# Fitting an antibody Fv to a greasy, charge-rimmed site on pyruvate kinase

The chemical problem at this site is that hydrophobic side chains, exposed backbone and charges of both signs sit close together. A binder has to cover leucine, isoleucine and phenylalanine while satisfying the polar groups around them. The target is a pyruvate kinase sequence from Clostridiaceae, possibly just one domain. All structures and outcomes here come from computation, not from experiment.

Target: MSSIYIVDRIEGKYAVCETEKKEMVDIELTNIFGIVKEGKVILKREDGYYVDEEATIKRKDEIKKLMEGMWEE

Starting Fv: VH: EVQLEESGGGLVTPGGSLRLSCAASGYTYYYAVESWVRQTPEKRLEWVAFIYGNGAYTSYPDTVKGRFTISRDDAKNTLYLQMSSLQSEDTAMYYCTRVIKPDEYYWGRGTTLTVSS VL: QAVVTQESALTTSPGETVTLTCRSSTGAVGNDLPANWVQEKPDHLFTGLIGAHGIRVAGVPVRFSGSLIGGKAALTITGAQTEDEAIYFCALWYDDFQVFGGGTKLTVL

The predicted pose of the binder on its target:
């Protein structure tokens, strides 16, 4: 059971999200607490889906570090 | 349905301080984006504070940074705006707002702050 | 420094379709700048209409719809009614700050 999702894009009334297992799923926007946009980390809880702002910031920092490393040989 | 009720507005002289409160009825929403927004006498809406990330993060525009502090009391389901060093340009109707989910976006009725000699 | 621009005023008639727009000075408004729409009626009554991504707030009449058109956020009222006479604000979310437009005064005659 996946507990973490990454928002890939918004289509209609859905957030199209990538799971921990690299599968794509659609989550209705009205089931997500917080302000959803591309790149947000979503945490699944017992009562719904939640934008995890701390995890989002951490993931953005990790991606920035990886991109910096790509330019070094 | 969530209802928001602001209180604590009034008349303050320049340099003064005041705390606004916003009581919410309903459930506690840990991941809501909670805001204070003001409408100036010129009828412009200006954001003045956010609290988000389950209370871990706050944000302010430069016009109020260092003078205004947003906070919340989860046990009372109440949002606060502590204001200090008030100036005439802070005169406005102050609203609390909550964005809980895309289909749940609430505004209170507002409380008036007048900063005048 | 972001500036959000709306029409200052629009006039329509009962039964007509009218579209209000919301433009960002920073570029096209897409899903990376979620837009909210709020209605102000007399005596400072503010009602949220569109939360984000065109999602209608629960209880708002279906004649109100939000969309993205030509790099702008748009609020469309399909079949305007006299009670829709109001001021309409949009707000754009720029990660850790929000900017409101100047508001559009809609007259329904």
């Amino acid at each position: 059971m996946s507990s973490i999702y990454i928002v890939d894009r918004i289509e209609g009334k859905y957030a199209v999200c990538e799971t921990e297992k690299k599968e794509m799923v659609d989550i209705e926007l009205t089931n997500i607490f917080g302000i959803v946009k591309e790149g947000k980390v979503i945490l699944k809880r017992e009562d719904g889906y939640y934008v995890d702002e701390e995890a989002t910031i951490k993931r953005k920092d990790e991606i920035k570090k990886l991109m910096e490393g790509m330019w070094e040989e | 349905e969530v209802q928001l009720e602001e209180s604590g507005g009034g008349l303050v002289t320049p340099g003064g301080s005041l705390r606004l409160s916003c009581a919410a009825s309903g459930y506690t929403y840990y991941y809501a984006v909670e805001s204070w927004v003001r409408q100036t006498p010129e009828k412009r809406l200006e954001w003045v504070a956010f609290i988000y990330g389950n209370g871990a993060y706050t944000s302010y525009p430069d016009t109020v940074k260092g003078r205004f502090t947003i906070s919340r009391d989860d046990a009372k389901n109440t949002l606060y705006l502590q204001m200090s060093s008030l100036q005439s340009e802070d005169t406005a109707m102050y609203y609390c707002t909550r964005v809980i989910k895309p289909d749940e976006y609430y505004w209170g009725r507002g409380t008036t702050l007048t900063v005048s000699s | 420094q972001a500036v959000v621009t709306q029409e200052s005023a629009l006039t329509t008639s009962p039964g007509e379709t009218v579209t209000l727009t919301c433009r960002s000075s920073t570029g096209a408004v897409g899903n990376d700048l979620p837009a909210n729409w709020v209605q102000e009626k007399p005596d400072h009554l503010f009602t949220g209409l569109i939360g984000a991504h065109g999602i209608r707030v629960a209880g708002v009449p279906v004649r109100f719809s939000g969309s993205l058109i030509g790099g702008k956020a748009a609020l469309t009222i399909t079949g305007a009614q006299t009670e829709d006479e109001a001021i309409y604000f949009c707000a754009l979310w720029y990660d850790d700050f929000q900017v409101f437009g100047g508001g559009t005064k809609l007259t329904v005659l």

Numbering runs sequentially along each chain, without an antibody scheme. Binder residues carry VH or VL, and unprefixed residues belong to the target. Each mutant is built on, and compared with, the best design so far, which I call the baseline.

## CDR-H3 and the stretch from L29 to V36

For the VH K101M plus VL H53M mutant, binding probably deteriorates sharply. In the baseline, VH K101 hydrogen-bonds to the T30 backbone and lies against T30, I32 and F33. VL H53 touches I10 and L29 and hydrogen-bonds to the V36 backbone. Methionine can supply packing but hardly replace either bond, which may be why no reliable pose emerges.

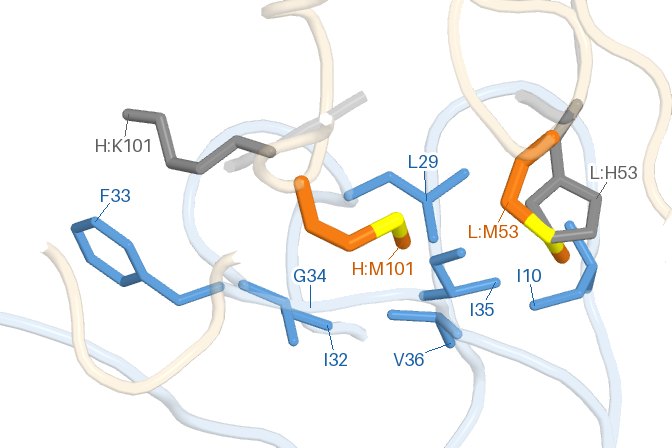
VL H53M and VH K101M overlaid on the baseline pose near I10, L29, F33 and V36, with old side chains gray, new ones orange and target residues blue. The close-ups each come from a single predicted structure, whose polar contacts are dashed; the text follows the consensus of the predictions, so the two can differ.

Carrying VH A32S, the Fv is predicted to bind about like the baseline. Neither alanine nor serine makes steady contact with the target from this CDR-H1 position, so the added hydroxyl seemingly has little to offer. The alanine stays.

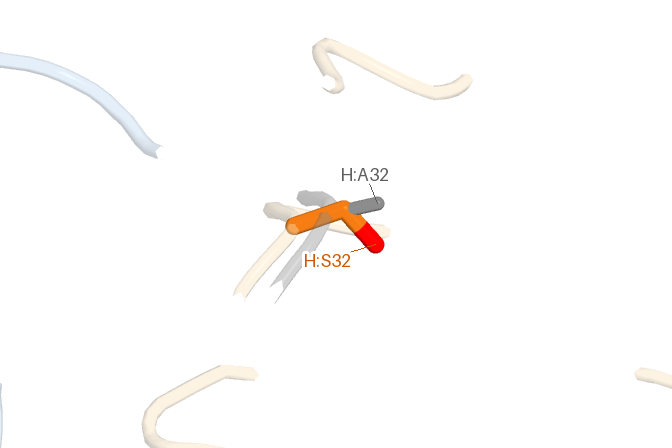
VH A32S, with no target residue close enough to draw.

VH K101T with VL N31Y leaves the modelled hold looser. Threonine still touches T30 and F33 but gives up I32 and the backbone hydrogen bond, presumably for lack of reach. In CDR-L1, tyrosine keeps the asparagine's I10 contact and adds packing on R9 and hydrogen bonds to the I10 and E38 backbones. Those extra contacts do not rescue the pair.

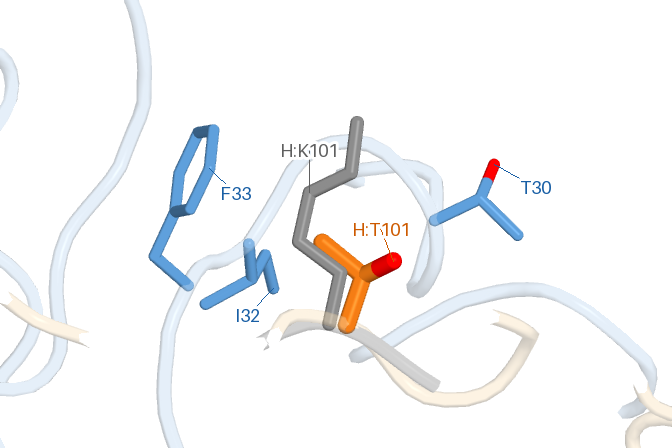
VH K101T beside T30, I32 and F33.

For VH V99I, binding probably improves. Both residues pack against I35 from CDR-H3, so the partner is unchanged. My inference is that the extra carbon fills the space against this hydrophobic side chain more snugly, while keeping valine's branched shape. VH V99I joins the baseline.

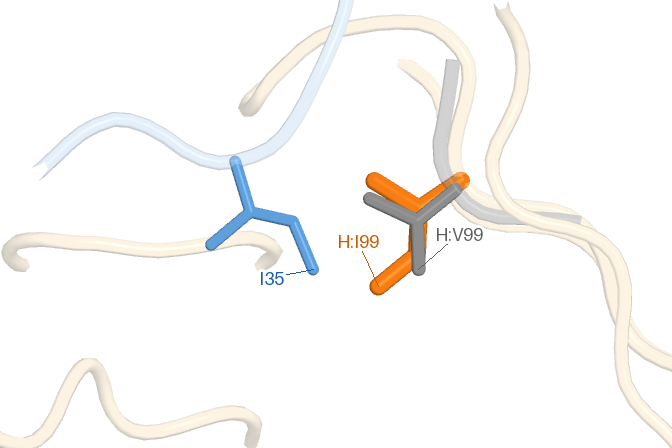
VH V99I next to I35.

With VH I100D, the Fv is expected to bind worse than the baseline. Aspartate retains both the F33 contact and the main-chain hydrogen bond to G34, but a carboxylate is a poor companion for a phenyl ring. Packing also disappears elsewhere: VH V33 from I35, VH Y57 from E53 and VH K101 from T30. The disturbance seems to spread beyond the changed residue.

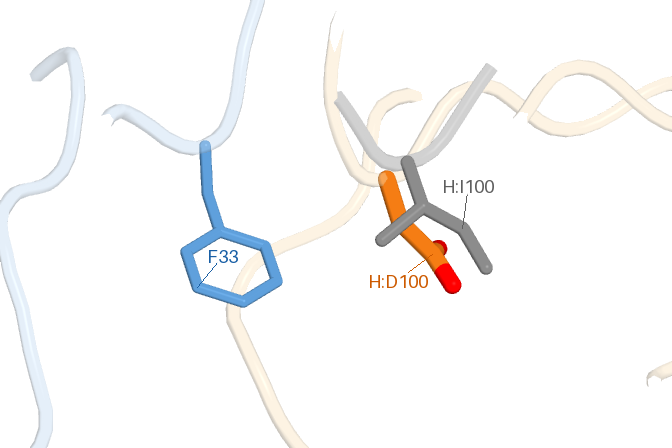
VH I100D next to F33.

## The charged rim and the T30 flank

VL D95R leaves the predicted hold far looser. The CDR-L3 aspartate forms a salt bridge with K37, and with arginine the Fv can no longer be placed dependably. Reversing the charge likely turns attraction into repulsion. As a lone change, this is good evidence that the position needs its acid.

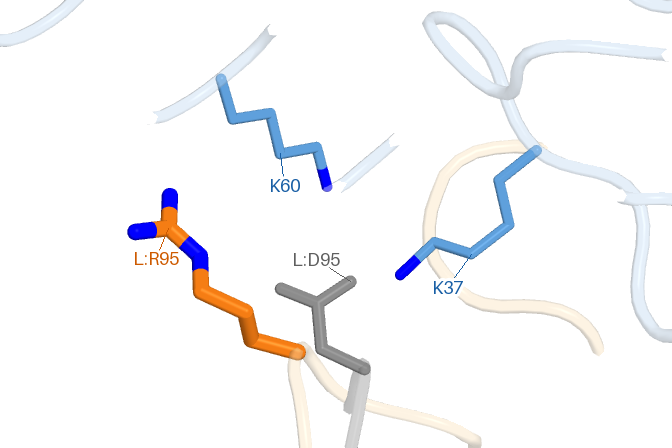
VL D95R near K37 and K60.

For VH Y29K with VH P102V, binding probably strengthens. In CDR-H1, lysine keeps the tyrosine's F33 contact and adds a salt bridge to D47 and a hydrogen bond to Y50. In CDR-H3, valine touches T30 as well as the L29 that proline already covered. A charge pair and broader packing are both plausible gains, and I cannot separate them. Both changes enter the baseline.

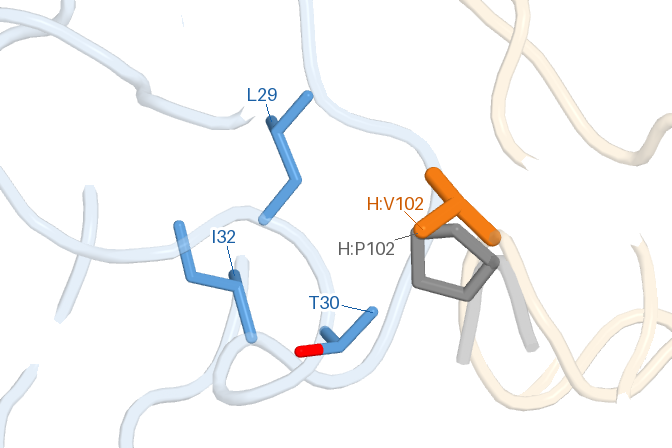
VH P102V beside L29, T30 and I32.

Carrying VH Y52D and VL P34E, the Fv binds worse in the prediction. The CDR-H2 aspartate touches E53 as tyrosine did, but sits close to the like charge of the target's D52. The glutamate packs on K37 as proline did, without forming a salt bridge. VH F50 picks up E53, while VH K101 loses I32 and VL I55 loses L29. Charge repulsion may be part of the cost.

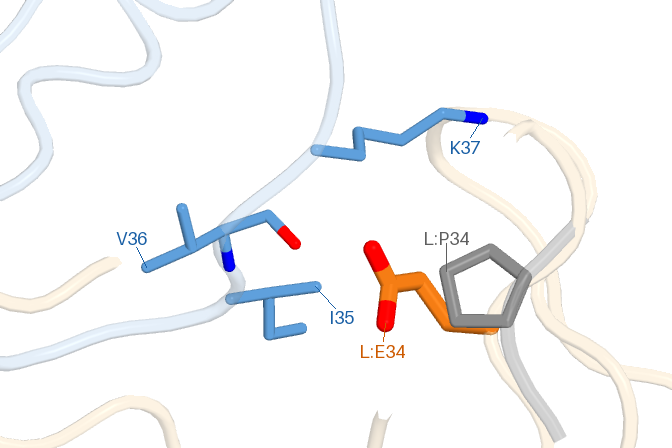
VL P34E beside I35, V36 and K37.

VH K101D with VL N31G leaves the computed hold much looser, with no trustworthy pose. Aspartate is short and cannot donate the lysine's hydrogen bond to T30. Glycine removes the side chain from a residue that, in this baseline, both touches I10 and hydrogen-bonds to its backbone. Either loss could matter.

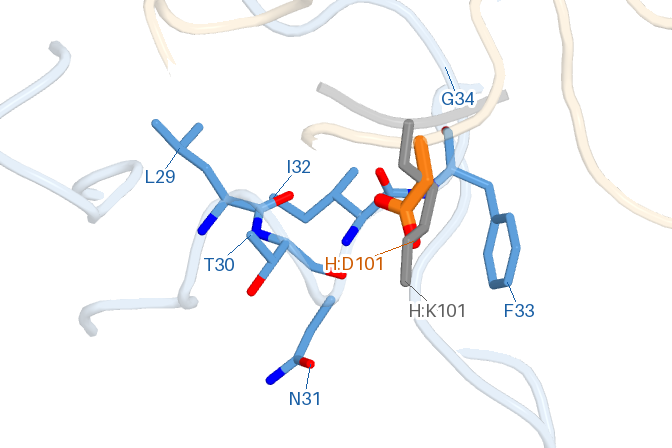
VH K101D overlaid on the baseline pose near T30, I32 and F33.

For VH Y57H with VH D103E, binding probably persists about unchanged. In CDR-H2, histidine keeps I57 but lets go of the tyrosine's contacts with E53 and E54. Glutamate touches T30 just as aspartate did, and VH K101 slips off I32. A smaller ring against I57 may be enough, unless the two changes offset each other. Neither is kept.

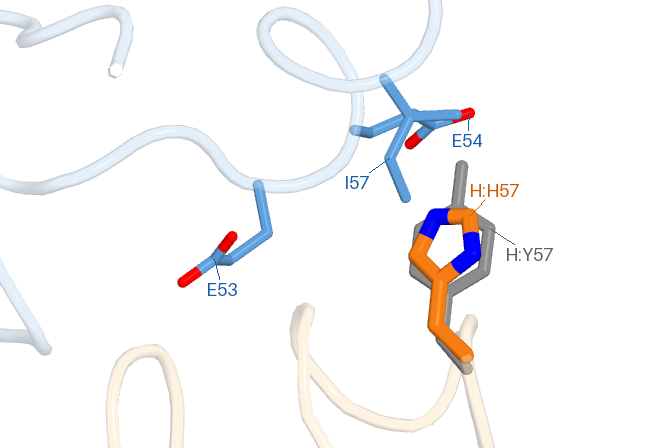
VH Y57H facing E53, E54 and I57.

## CDR-H1, CDR-L1 and their neighbours

With VH Y31L, the Fv is predicted to bind far worse. The baseline tyrosine rests against Y50 and hydrogen-bonds to R45, both on target strands. Leucine has neither the flat ring nor the hydroxyl, and the model finds no convincing arrangement. Hydrophobic bulk alone appears insufficient here.

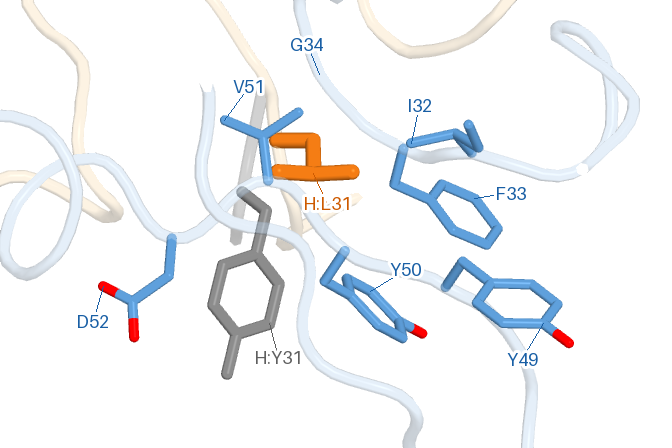
VH Y31L overlaid on the baseline pose near F33, Y50 and V51.

VH Y31F with VL D32Q leaves the expected hold far weaker. Phenylalanine keeps the ring, yet has no steady contact with either R45 or Y50. Glutamine preserves the aspartate's main-chain hydrogen bond to K37 and adds packing and a hydrogen bond with E38. I suspect the hydroxyl helps seat the tyrosine ring, although removing a negative charge near K37 could also hurt.

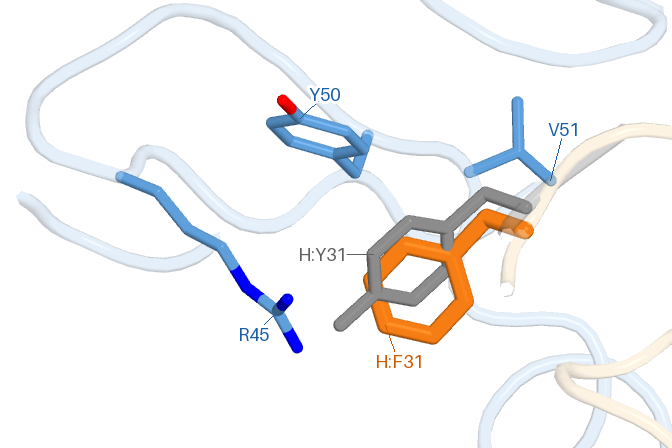
VH Y31F near R45, Y50 and V51.

For VH K101E with VL N31F, binding probably falls off steeply, and the pose becomes uncertain. Glutamate reaches further than aspartate but is no better as a donor to the T30 backbone. Phenylalanine is bulkier than the asparagine that bonds to I10, and has no polar group. The blame cannot be divided.

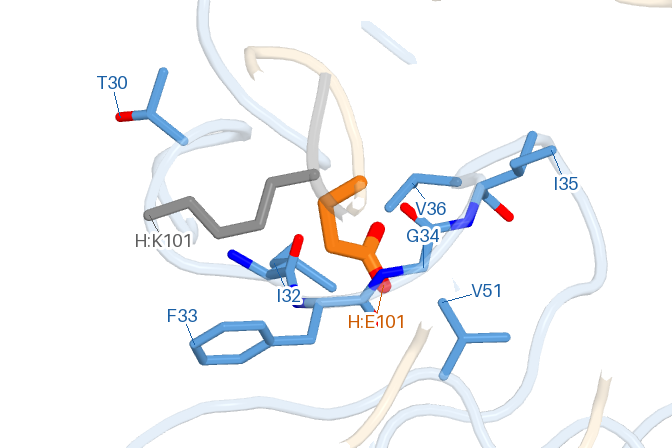
VH K101E overlaid on the baseline pose near T30, I32 and F33.

## CDR-H2, the acidic helix and nearby loops

Carrying VH Y57N, the Fv binds worse in the model. Tyrosine lies across E53, E54 and I57, whereas asparagine only grazes the latter two. VH A56 gains contact with E54, without making up the difference. Since the histidine-containing mutant holds level, a ring that can cover I57 looks like the useful feature.

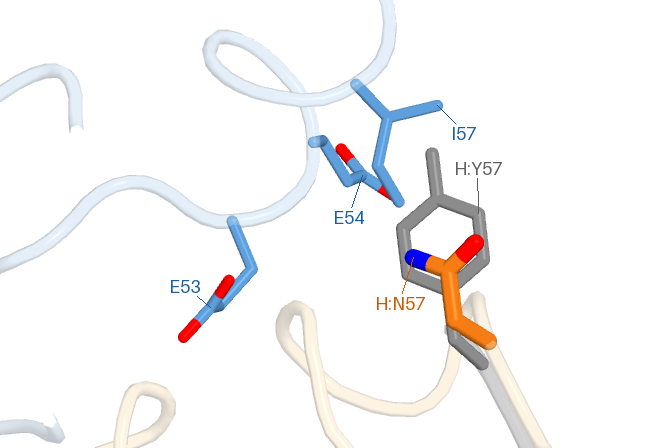
VH Y57N facing E53, E54 and I57.

VH K101R with VL D32E leaves the predicted hold far looser, with no credible pose. Both changes preserve charge, so fit is the likelier problem. Arginine's broad guanidinium may not suit the lysine's place along T30, I32 and F33, or the longer acid may upset the loop that bonds to K37. Every VH K101 replacement here fares poorly, but each comes with a VL change, so the case for lysine is circumstantial.

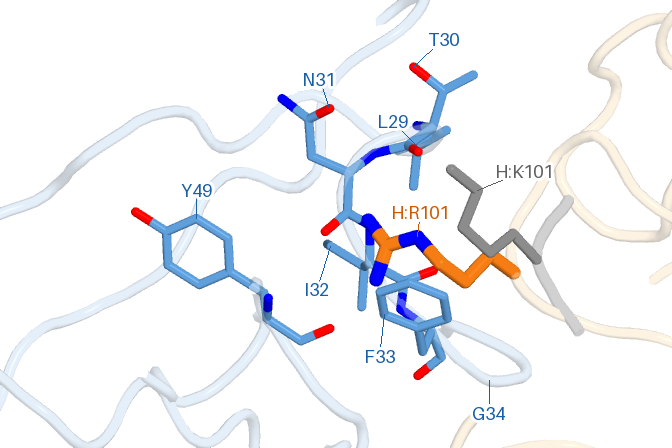
VH K101R overlaid on the baseline pose near T30, I32 and F33.

For VH Y52D alone, binding probably deteriorates. Aspartate still touches E53, and VH F50 again gains contact there, while VH Y57 loses E54. So this change is unfavorable even without VL P34E. Trading a broad aromatic face for a small acid against an acidic helix is a reasonable explanation for both mutants.

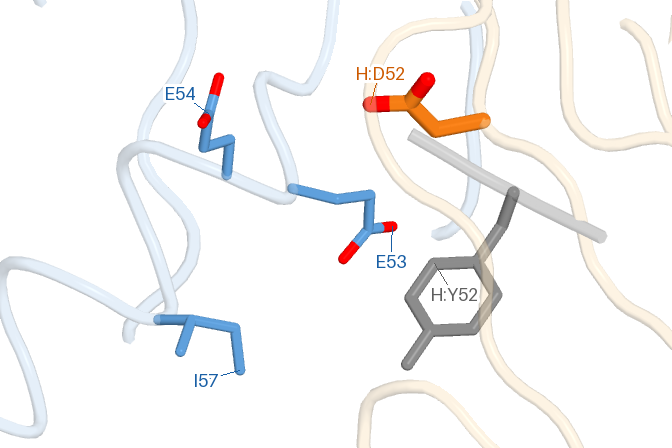
VH Y52D facing E53, E54 and I57.

With VH Y31F and VL D32N, the Fv is computed to bind far worse. Asparagine, like glutamine, keeps the main-chain bond to K37 and picks up packing and a hydrogen bond with E38. Phenylalanine again loses R45 and Y50. VH Y30 gains contact with Y50, but VH K101 stops packing on T30 and I32. Together with the leucine result, this points toward the tyrosine, though both phenylalanine mutants also lose the VL D32 charge.

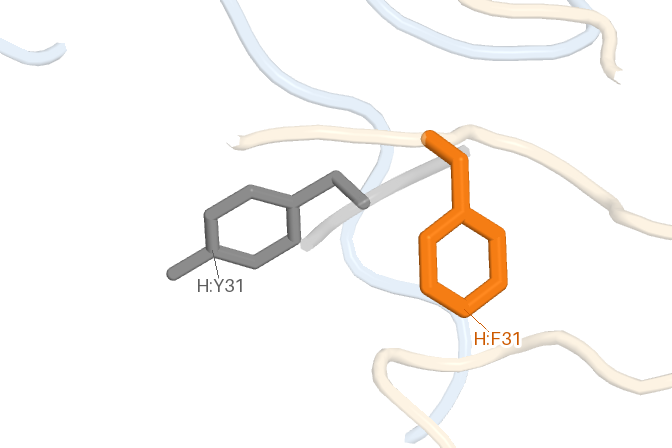
VH Y31F, with the baseline laid onto the mutant's pose and no target residue close enough to draw.

VH V33W with VH A56R leaves the modelled hold tighter. In CDR-H1, tryptophan keeps the valine's I35 contact and extends to E53, packing against it and forming a hydrogen bond. In CDR-H2, arginine replaces an alanine with no steady contact, lying along E54 and making a salt bridge. Both offer donors to the acidic helix, so either or both could account for the gain. Both are kept.

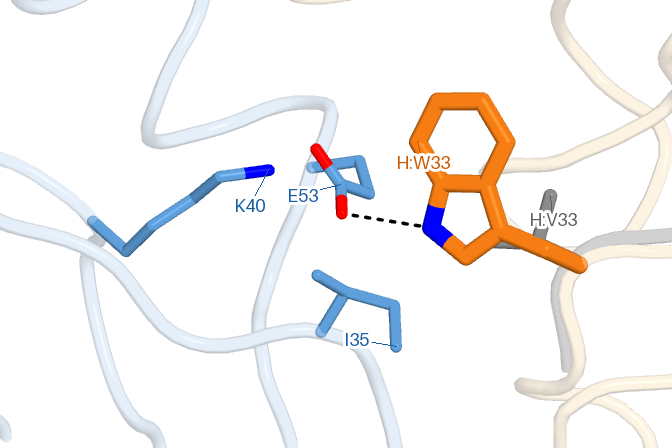
VH V33W beside I35, K40 and E53.

## The whole interface

The best design carries VH Y29K, VH V33W, VH A56R, VH V99I and VH P102V, with VL unchanged. It is predicted to bind far better than the starting Fv, and its modelled interface is confident.

Final Fv: VH: EVQLEESGGGLVTPGGSLRLSCAASGYTKYYAWESWVRQTPEKRLEWVAFIYGNGRYTSYPDTVKGRFTISRDDAKNTLYLQMSSLQSEDTAMYYCTRIIKVDEYYWGRGTTLTVSS VL: QAVVTQESALTTSPGETVTLTCRSSTGAVGNDLPANWVQEKPDHLFTGLIGAHGIRVAGVPVRFSGSLIGGKAALTITGAQTEDEAIYFCALWYDDFQVFGGGTKLTVL

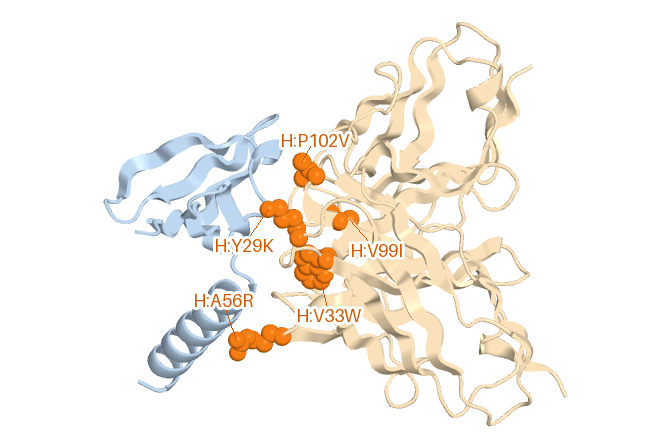
The final complex, with the target pale blue, the binder pale orange and side chains that differ from the start as orange spheres.

On the hydrophobic stretch, the predictions favor nonpolar coverage: VH I99, VH W33 and VL W93 on I35, VH I100 on F33, and VH V102 on L29 and T30. Of the kept changes, only VH V99I is shown to help on its own. The nearby backbone is met by VH K101 at T30 and VL H53 at V36, and both look worth preserving, although neither is tested alone.

Around the rim, the predictions favor complementary charge. VL D95 pairs with K37 and, in the final model, K60, while VH K29 meets D47 and VH R56 meets E54. Aromatic residues matter too: VH Y31 for R45 and Y50, VH Y52 against E53, and a ring at VH 57 over I57.

They disfavor an acid at VH 52 or VH 100, arginine at VL 95, a small amide at VH 57 and giving up the tyrosine at VH 31. Extra contacts around E38 do not rescue any mutant that makes them, so the models favor keeping the existing polar anchors and adding packing or charge pairs around them.